An arginine stands out from the largely hydrophobic helix at the heart of this site, offering both hydrogen bonds and a long side chain for a binder to rest against. The target is a bacterial Peptidase M15A C-terminal domain-containing protein, possibly just one domain of it.

Target sequence: MNILKFCALVITLRAKWPFSVTSWGRTVKHNKDVGGVEGSDHLMWLGMDVILEPMEKNLDFEKDAGKIGLTALFENDHYHLQINRI

Starting minibinder, 94 residues: NPDDKLNPDERKVLDKGIEEVKALVEEGKKAKSKKEAGKIAKKALRVFIKVLKKLGGDTTDLDKILKKPKMPGPYRKLIRLMYNPLMAIRAALQ

In silico complex, binder last:
């Protein structure tokens, strides 16, 4: 169950990096209500947007995420966290 | 996917865990110090780990974190971070 893995990894990362969560996936119902892609309903909960303080590109954060199996993508005003594929 | 669904026992444990962490979120709002909020955050982590174990999740790293004397704040946000994943798990696994 990838959702269990993602949730455990996010909290593990948060134990070192005191980030704030600004966005997380949608429920299946809400996703359908706003026209979201049905084939990726499980993936809607496998990605999350977070804010660091300071919010700037941080290679140590990216490296620490990668070590535990998350990908941290810098998107200027937030980081996107997602579970590594494979 | 059948592997992505909760059986009745798992659903019961998850529902109870959600209610327990929801109560801890409210306690965290009333905490009068960072120390009190930190203790509440640890209680929330224990509930979260218990639920993950019941659902077959790997809690190895989280068990190590639980043994540390402190987790970084802010604790109200941390407690909510443990509540929202449980809600997400229930929604995803139905």
């Amino acid at each position: 169950m990838n959702i269990l893995k993602f949730c455990a990894l996010v909290i593990t990362l948060r134990a070192k990096w005191p980030f704030s969560v600004t966005s997380w996936g949608r429920t299946v119902k809400h996703n359908k209500d706003v026209g979201g892609v049905e084939g990726s309903d499980h993936l809607m909960w496998l990605g999350m947007d977070v804010i660091l303080e300071p919010m700037e590109k941080n290679l140590d954060f990216e490296k620490d995420a990668g070590k535990i199996g998350l990908t941290a993508l810098f998107e200027n005003d937030h980081y996107h966290l997602q579970i590594n594929r494979i | 996917n059948p592997d992505d669904k909760l059986n009745p026992d798992e659903r019961k444990v998850l529902d109870k865990g959600i209610e327990e962490v929801k109560a801890l979120v409210e306690e965290g709002k009333k905490a009068k110090s960072k120390k009190e909020a930190g203790k509440i955050a640890k209680k929330a982590l224990r509930v979260f780990i218990k639920v993950l174990k019941k659902l077959g999740g790997d809690t190895t790293d989280l068990d190590k974190i639980l043994k540390k004397p402190k987790m970084p704040g802010p604790y109200r946000k941390l407690i909510r971070l443990m509540y929202n994943p449980l809600m997400a798990i229930r929604a995803a696994l139905q």

All interfaces here are computer models, and effects on binding are predicted by scoring them, not measured. Each mutant is compared with the baseline, the best design up to that point.

At the start, the arginine, target R14, hydrogen bonds to the backbone of the binder's P72–P74 loop. Binder helices 2, 3 and 4 gather around the target helix that carries it, and helix 4 also reaches target W24 and W45.

What does I65S do in the binder's third helix?

Predicted binding is unchanged, and the edit is not kept. Isoleucine rests against target T12 and A15, whereas serine only grazes A15. Other contacts shift both ways, with binder L62 picking up target T12, which may offset the loss.

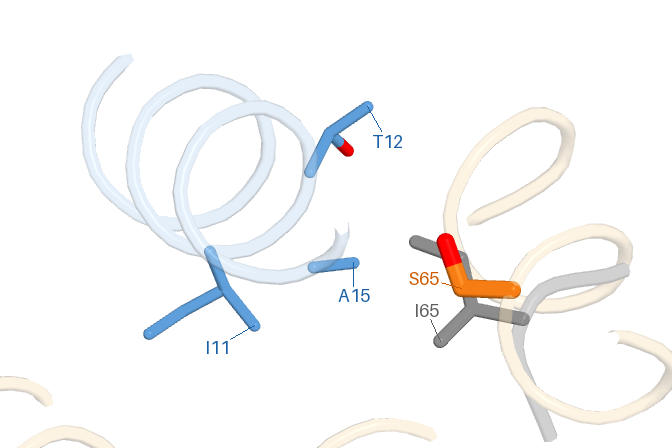
I65S beside target I11, T12 and A15, with the old side chain in gray, the new one in orange and target residues in blue. Each close-up shows one of several predicted models, with close polar atoms joined by dashes; the text follows the consensus of the predictions, so the two can differ.

How does L93R, at the end of helix 4, fare?

It ranks level with the baseline, so leucine stays. Leucine touches target M1 and I3, while arginine keeps only M1, and binder I89 loses target C7. This end of the helix may be exposed enough to accommodate a charge.

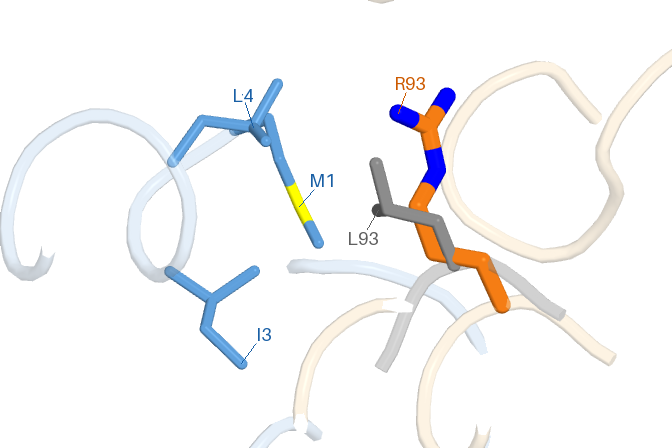
L93R with target M1, I3 and L4.

What about L81M, earlier in the same helix?

The edit is predicted to be harmless but is not adopted. Methionine retains leucine's contacts with target V10, I11 and R14 and extends to F19, V21 and M48. Touching more of the target does not in itself make a better design.

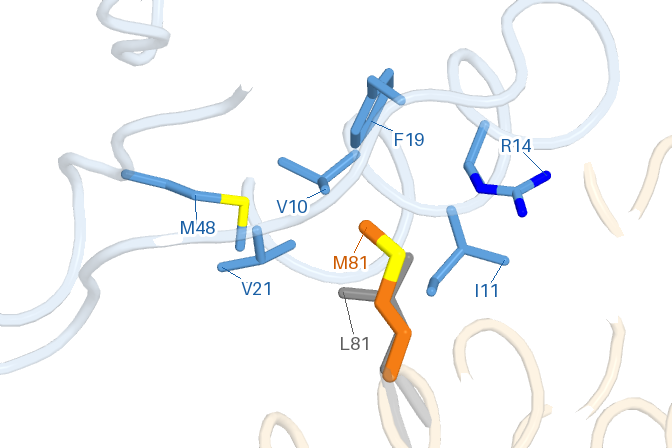
L81M among target V10, I11, R14, F19, V21 and M48.

What happens with D4G, in the binder's opening loop?

The mutant ranks far worse and is discarded. Aspartate only brushes target M1, yet with glycine the binder cannot be placed reliably on the target. So faint a contact does not explain the drop; glycine may loosen the binder's own structure.

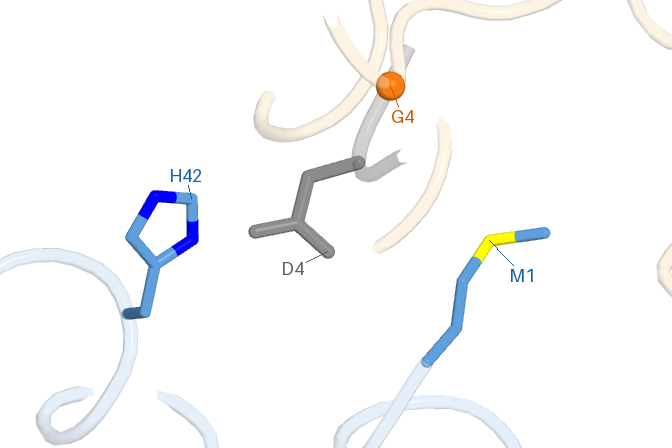
D4G laid onto the earlier design's pose, near target M1 and H42.

How does L93W compare, back at the tip of helix 4?

It scores about the same as the baseline and is left behind. Like arginine, tryptophan holds target M1 but gives up I3, and binder I89 again loses target C7. New contacts from binder P72 to target P18 and binder L81 to target M48 bring no net benefit.

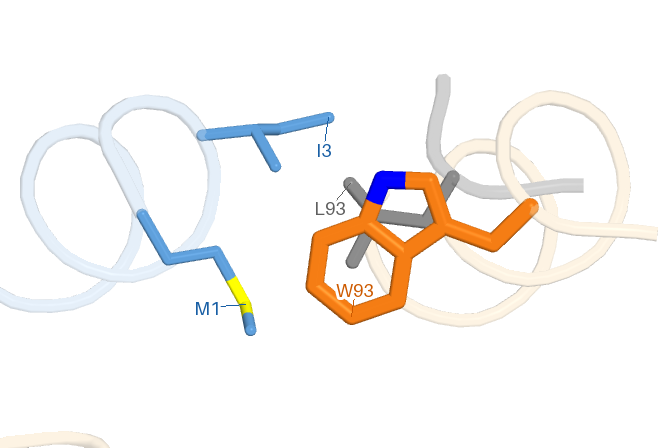
L93W next to target M1 and I3.

What comes of F48Y/L81W, in helices 2 and 4?

The pair is predicted to impair binding and is dropped. In the baseline, binder F48 lies against target C7 and I11, and binder L81 against target V10, I11 and R14. The mutant has no dependable docking position. An added hydroxyl or a bulky indole might disrupt the hydrophobic fit around I11, but neither edit can be singled out.

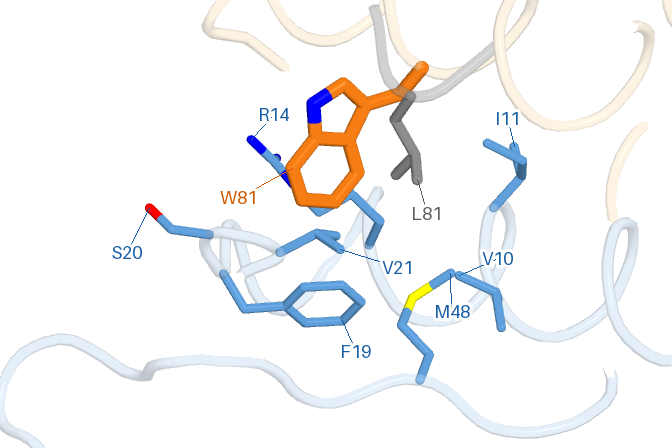
L81W with target V10, I11, R14, F19, S20, V21 and M48.

And L55G, in helix 2?

This mutant scores below the baseline, which stands. Leucine covers target L4, and without it the modelled placement becomes uncertain. Glycine removes a hydrophobic side chain and tends to destabilize helices, and either effect could be responsible.

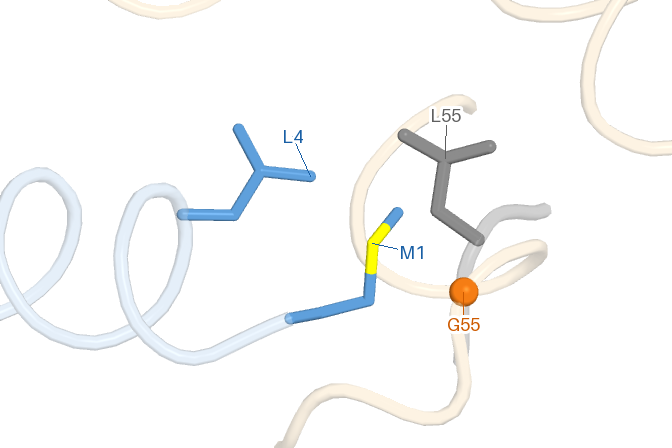
L55G near target M1 and L4.

What is the effect of P72A, in the loop between helices 3 and 4?

Predicted binding is improved, and this becomes the baseline. Alanine preserves the backbone hydrogen bond to target R14 and the contact with K16. Where proline simply leaned on target A15, the two backbones now share a hydrogen bond. Alanine has the amide hydrogen that proline lacks, a plausible source of the gain near the end of a target helix, where carbonyls are often free.

Binder L62 and M71 also gain contacts with target T12 and A15 respectively, and binder K77 forms a salt bridge with target E53.

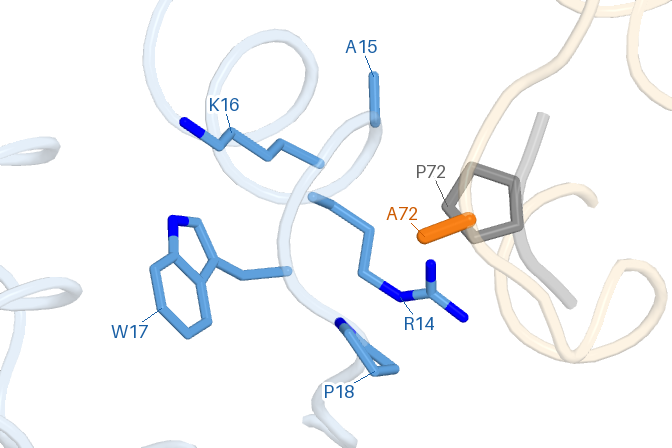
P72A alongside target R14, A15, K16, W17 and P18.

How does P74H play out in that loop?

Predicted binding holds steady, so proline remains. Histidine keeps the backbone hydrogen bond to target R14 and adds a hydrogen bond to target E53. Competition from water may leave that polar contact worth little.

Wait-free comparison aside, see below.

What does D3E/L14V do, in the opening loop and helix 1?

The mutant ranks alongside the baseline, and neither edit is kept. Binder D3 skims target M1, while glutamate finds no lasting partner. Binder position 14 has no stable target contact as leucine or valine, so both conservative edits appear peripheral.

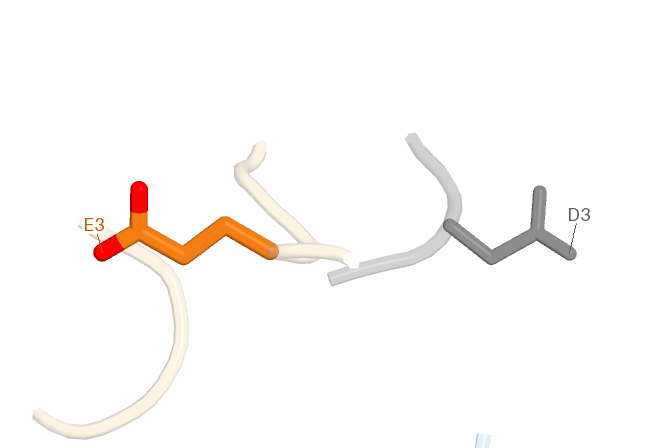
D3E with the old binder laid onto the new pose and no target residue close enough to draw.

Where does P74H leave the baseline?

It stays as it was, since the two score about the same. The hold on target R14 comes from the backbone at this position, which both residues supply.

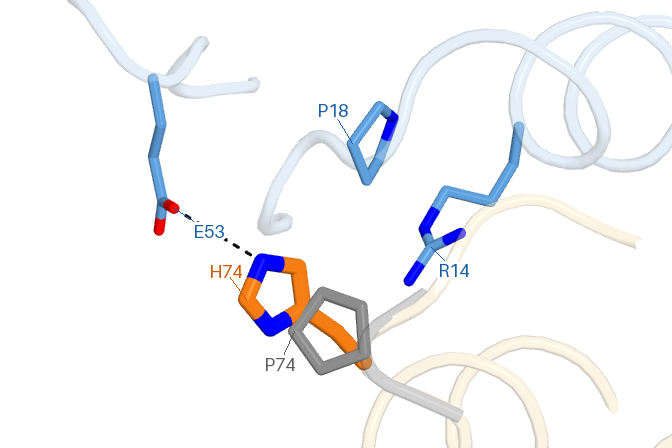
P74H with target R14, P18 and E53.

What follows from D61L/A92V, in helices 3 and 4?

The mutant ranks better, and both edits are carried forward. Leucine keeps aspartate's contact with target T12 and adds I68. Alanine hardly reached target I3 and W45, whereas valine settles against them and against D41 and H42, although binder I89 loses target I3. Fuller hydrophobic coverage probably helps, but the share of each edit is unknown.

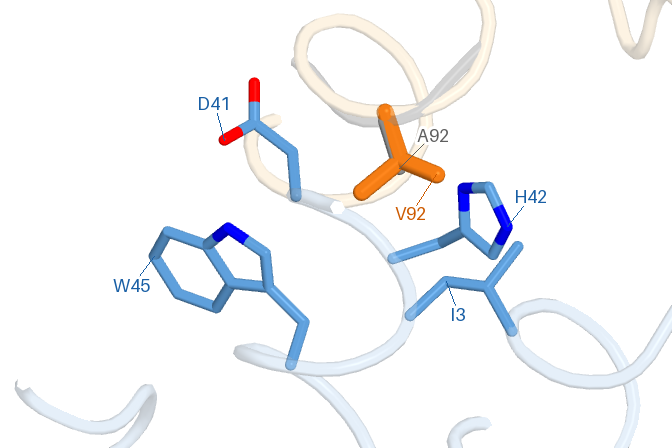
A92V among target I3, D41, H42 and W45.

How does N84D, in helix 4, turn out?

It is predicted to be harmless and is not retained. Asparagine by now only grazes target W24, as does aspartate, so the new charge seems to have little to act on.

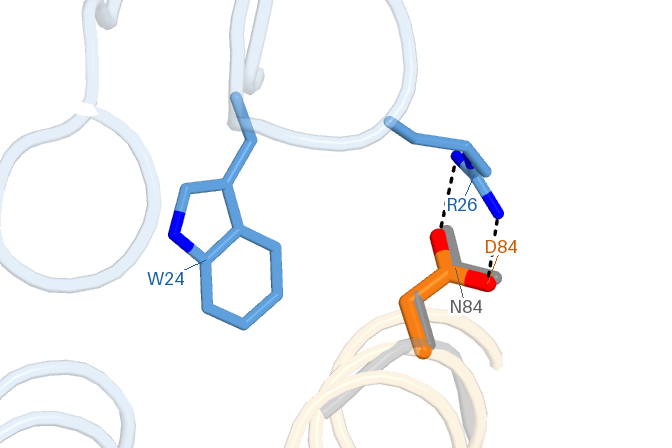
N84D near target W24 and R26.

What about D3E alone?

Predicted binding is unchanged, as is the baseline. Neither acid in this binder loop holds a steady contact with the target, consistent with the earlier paired mutant.

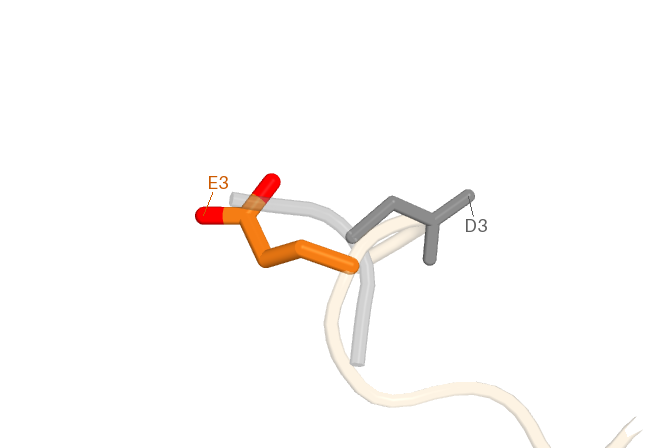
D3E, with no target residue near enough to draw.

And its neighbor, D4E?

The mutant scores level with the baseline and is set aside. Aspartate lightly touches target M1 and H42, and glutamate brushes only M1. Read alongside D4G, this suggests that retaining an acid, or simply avoiding glycine, matters more than these contacts.

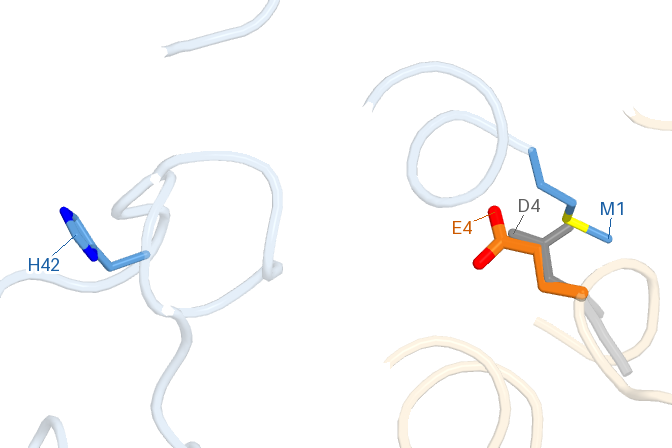
D4E beside target M1 and H42.

What does P85S do within helix 4?

It is predicted to improve binding and joins the baseline. Both residues sit against target C7 and W24, so the contacts offer no explanation. Proline interrupts a helix's backbone hydrogen bonding, and serine may allow a more regular helix.

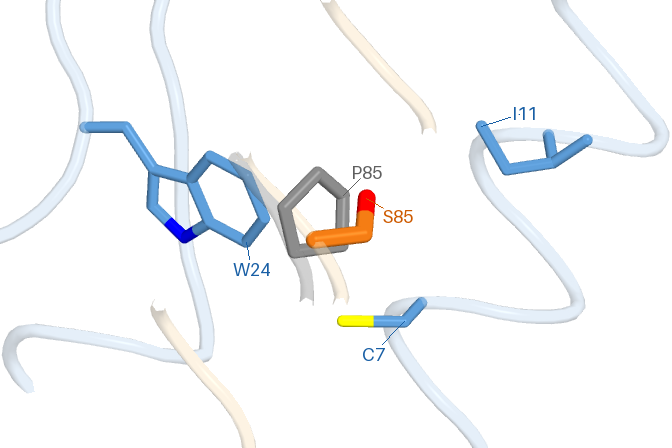
P85S with target C7, I11 and W24.

How does I65V fare in helix 3?

It ranks about the same, and isoleucine stays. Valine maintains the contacts with target T12 and A15. Since serine was also tolerated, this position appears undemanding.

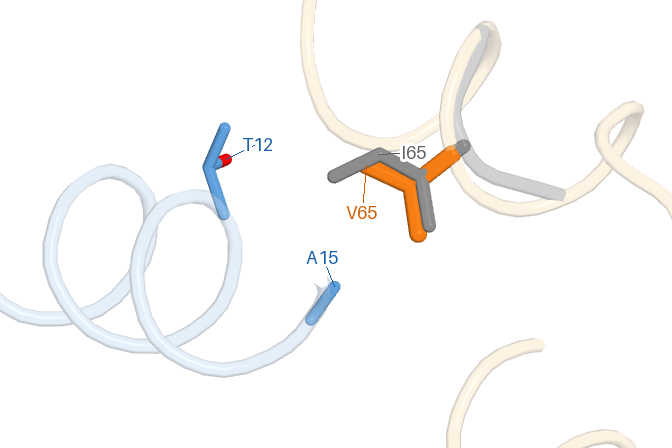
I65V against target T12 and A15.

Which design comes out best overall?

D61L/P72A/P85S/A92V ranks far better than the start and has a confidently predicted interface.

Final sequence: NPDDKLNPDERKVLDKGIEEVKALVEEGKKAKSKKEAGKIAKKALRVFIKVLKKLGGDTTLLDKILKKPKMAGPYRKLIRLMYNSLMAIRAVLQ

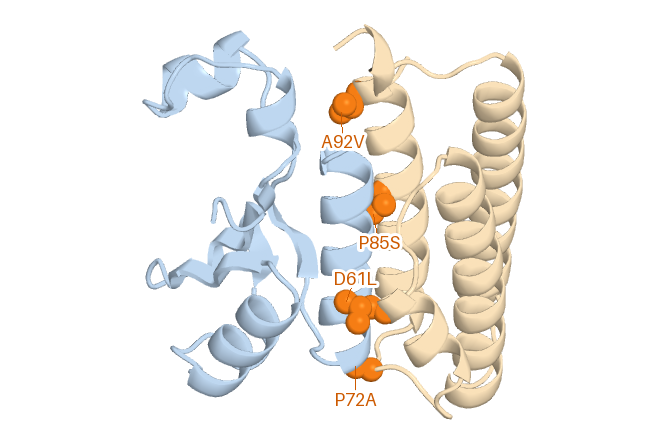
The final complex, with the target in pale blue, the binder in pale orange and side chains that differ from the start as orange spheres.

What does this target want from a binder?

The predictions favor a hydrophobic face around target L4, C7, A8 and I11, supplied by binder F48, L52, L55, L62, L81, M82 and I89. They favor a loop at binder positions 72–74 whose backbone hydrogen bonds to target R14, with alanine at 72 also bonding to target A15. Serine is preferred to proline at binder 85. Binder L61 and V92, tested only together, extend nonpolar coverage to target I68, I3 and W45.

The predictions disfavor glycine at binder 4 or 55, and the combination F48Y/L81W. Binder positions 65, 74, 84 and 93 accept the alternatives tried, without predicted gain.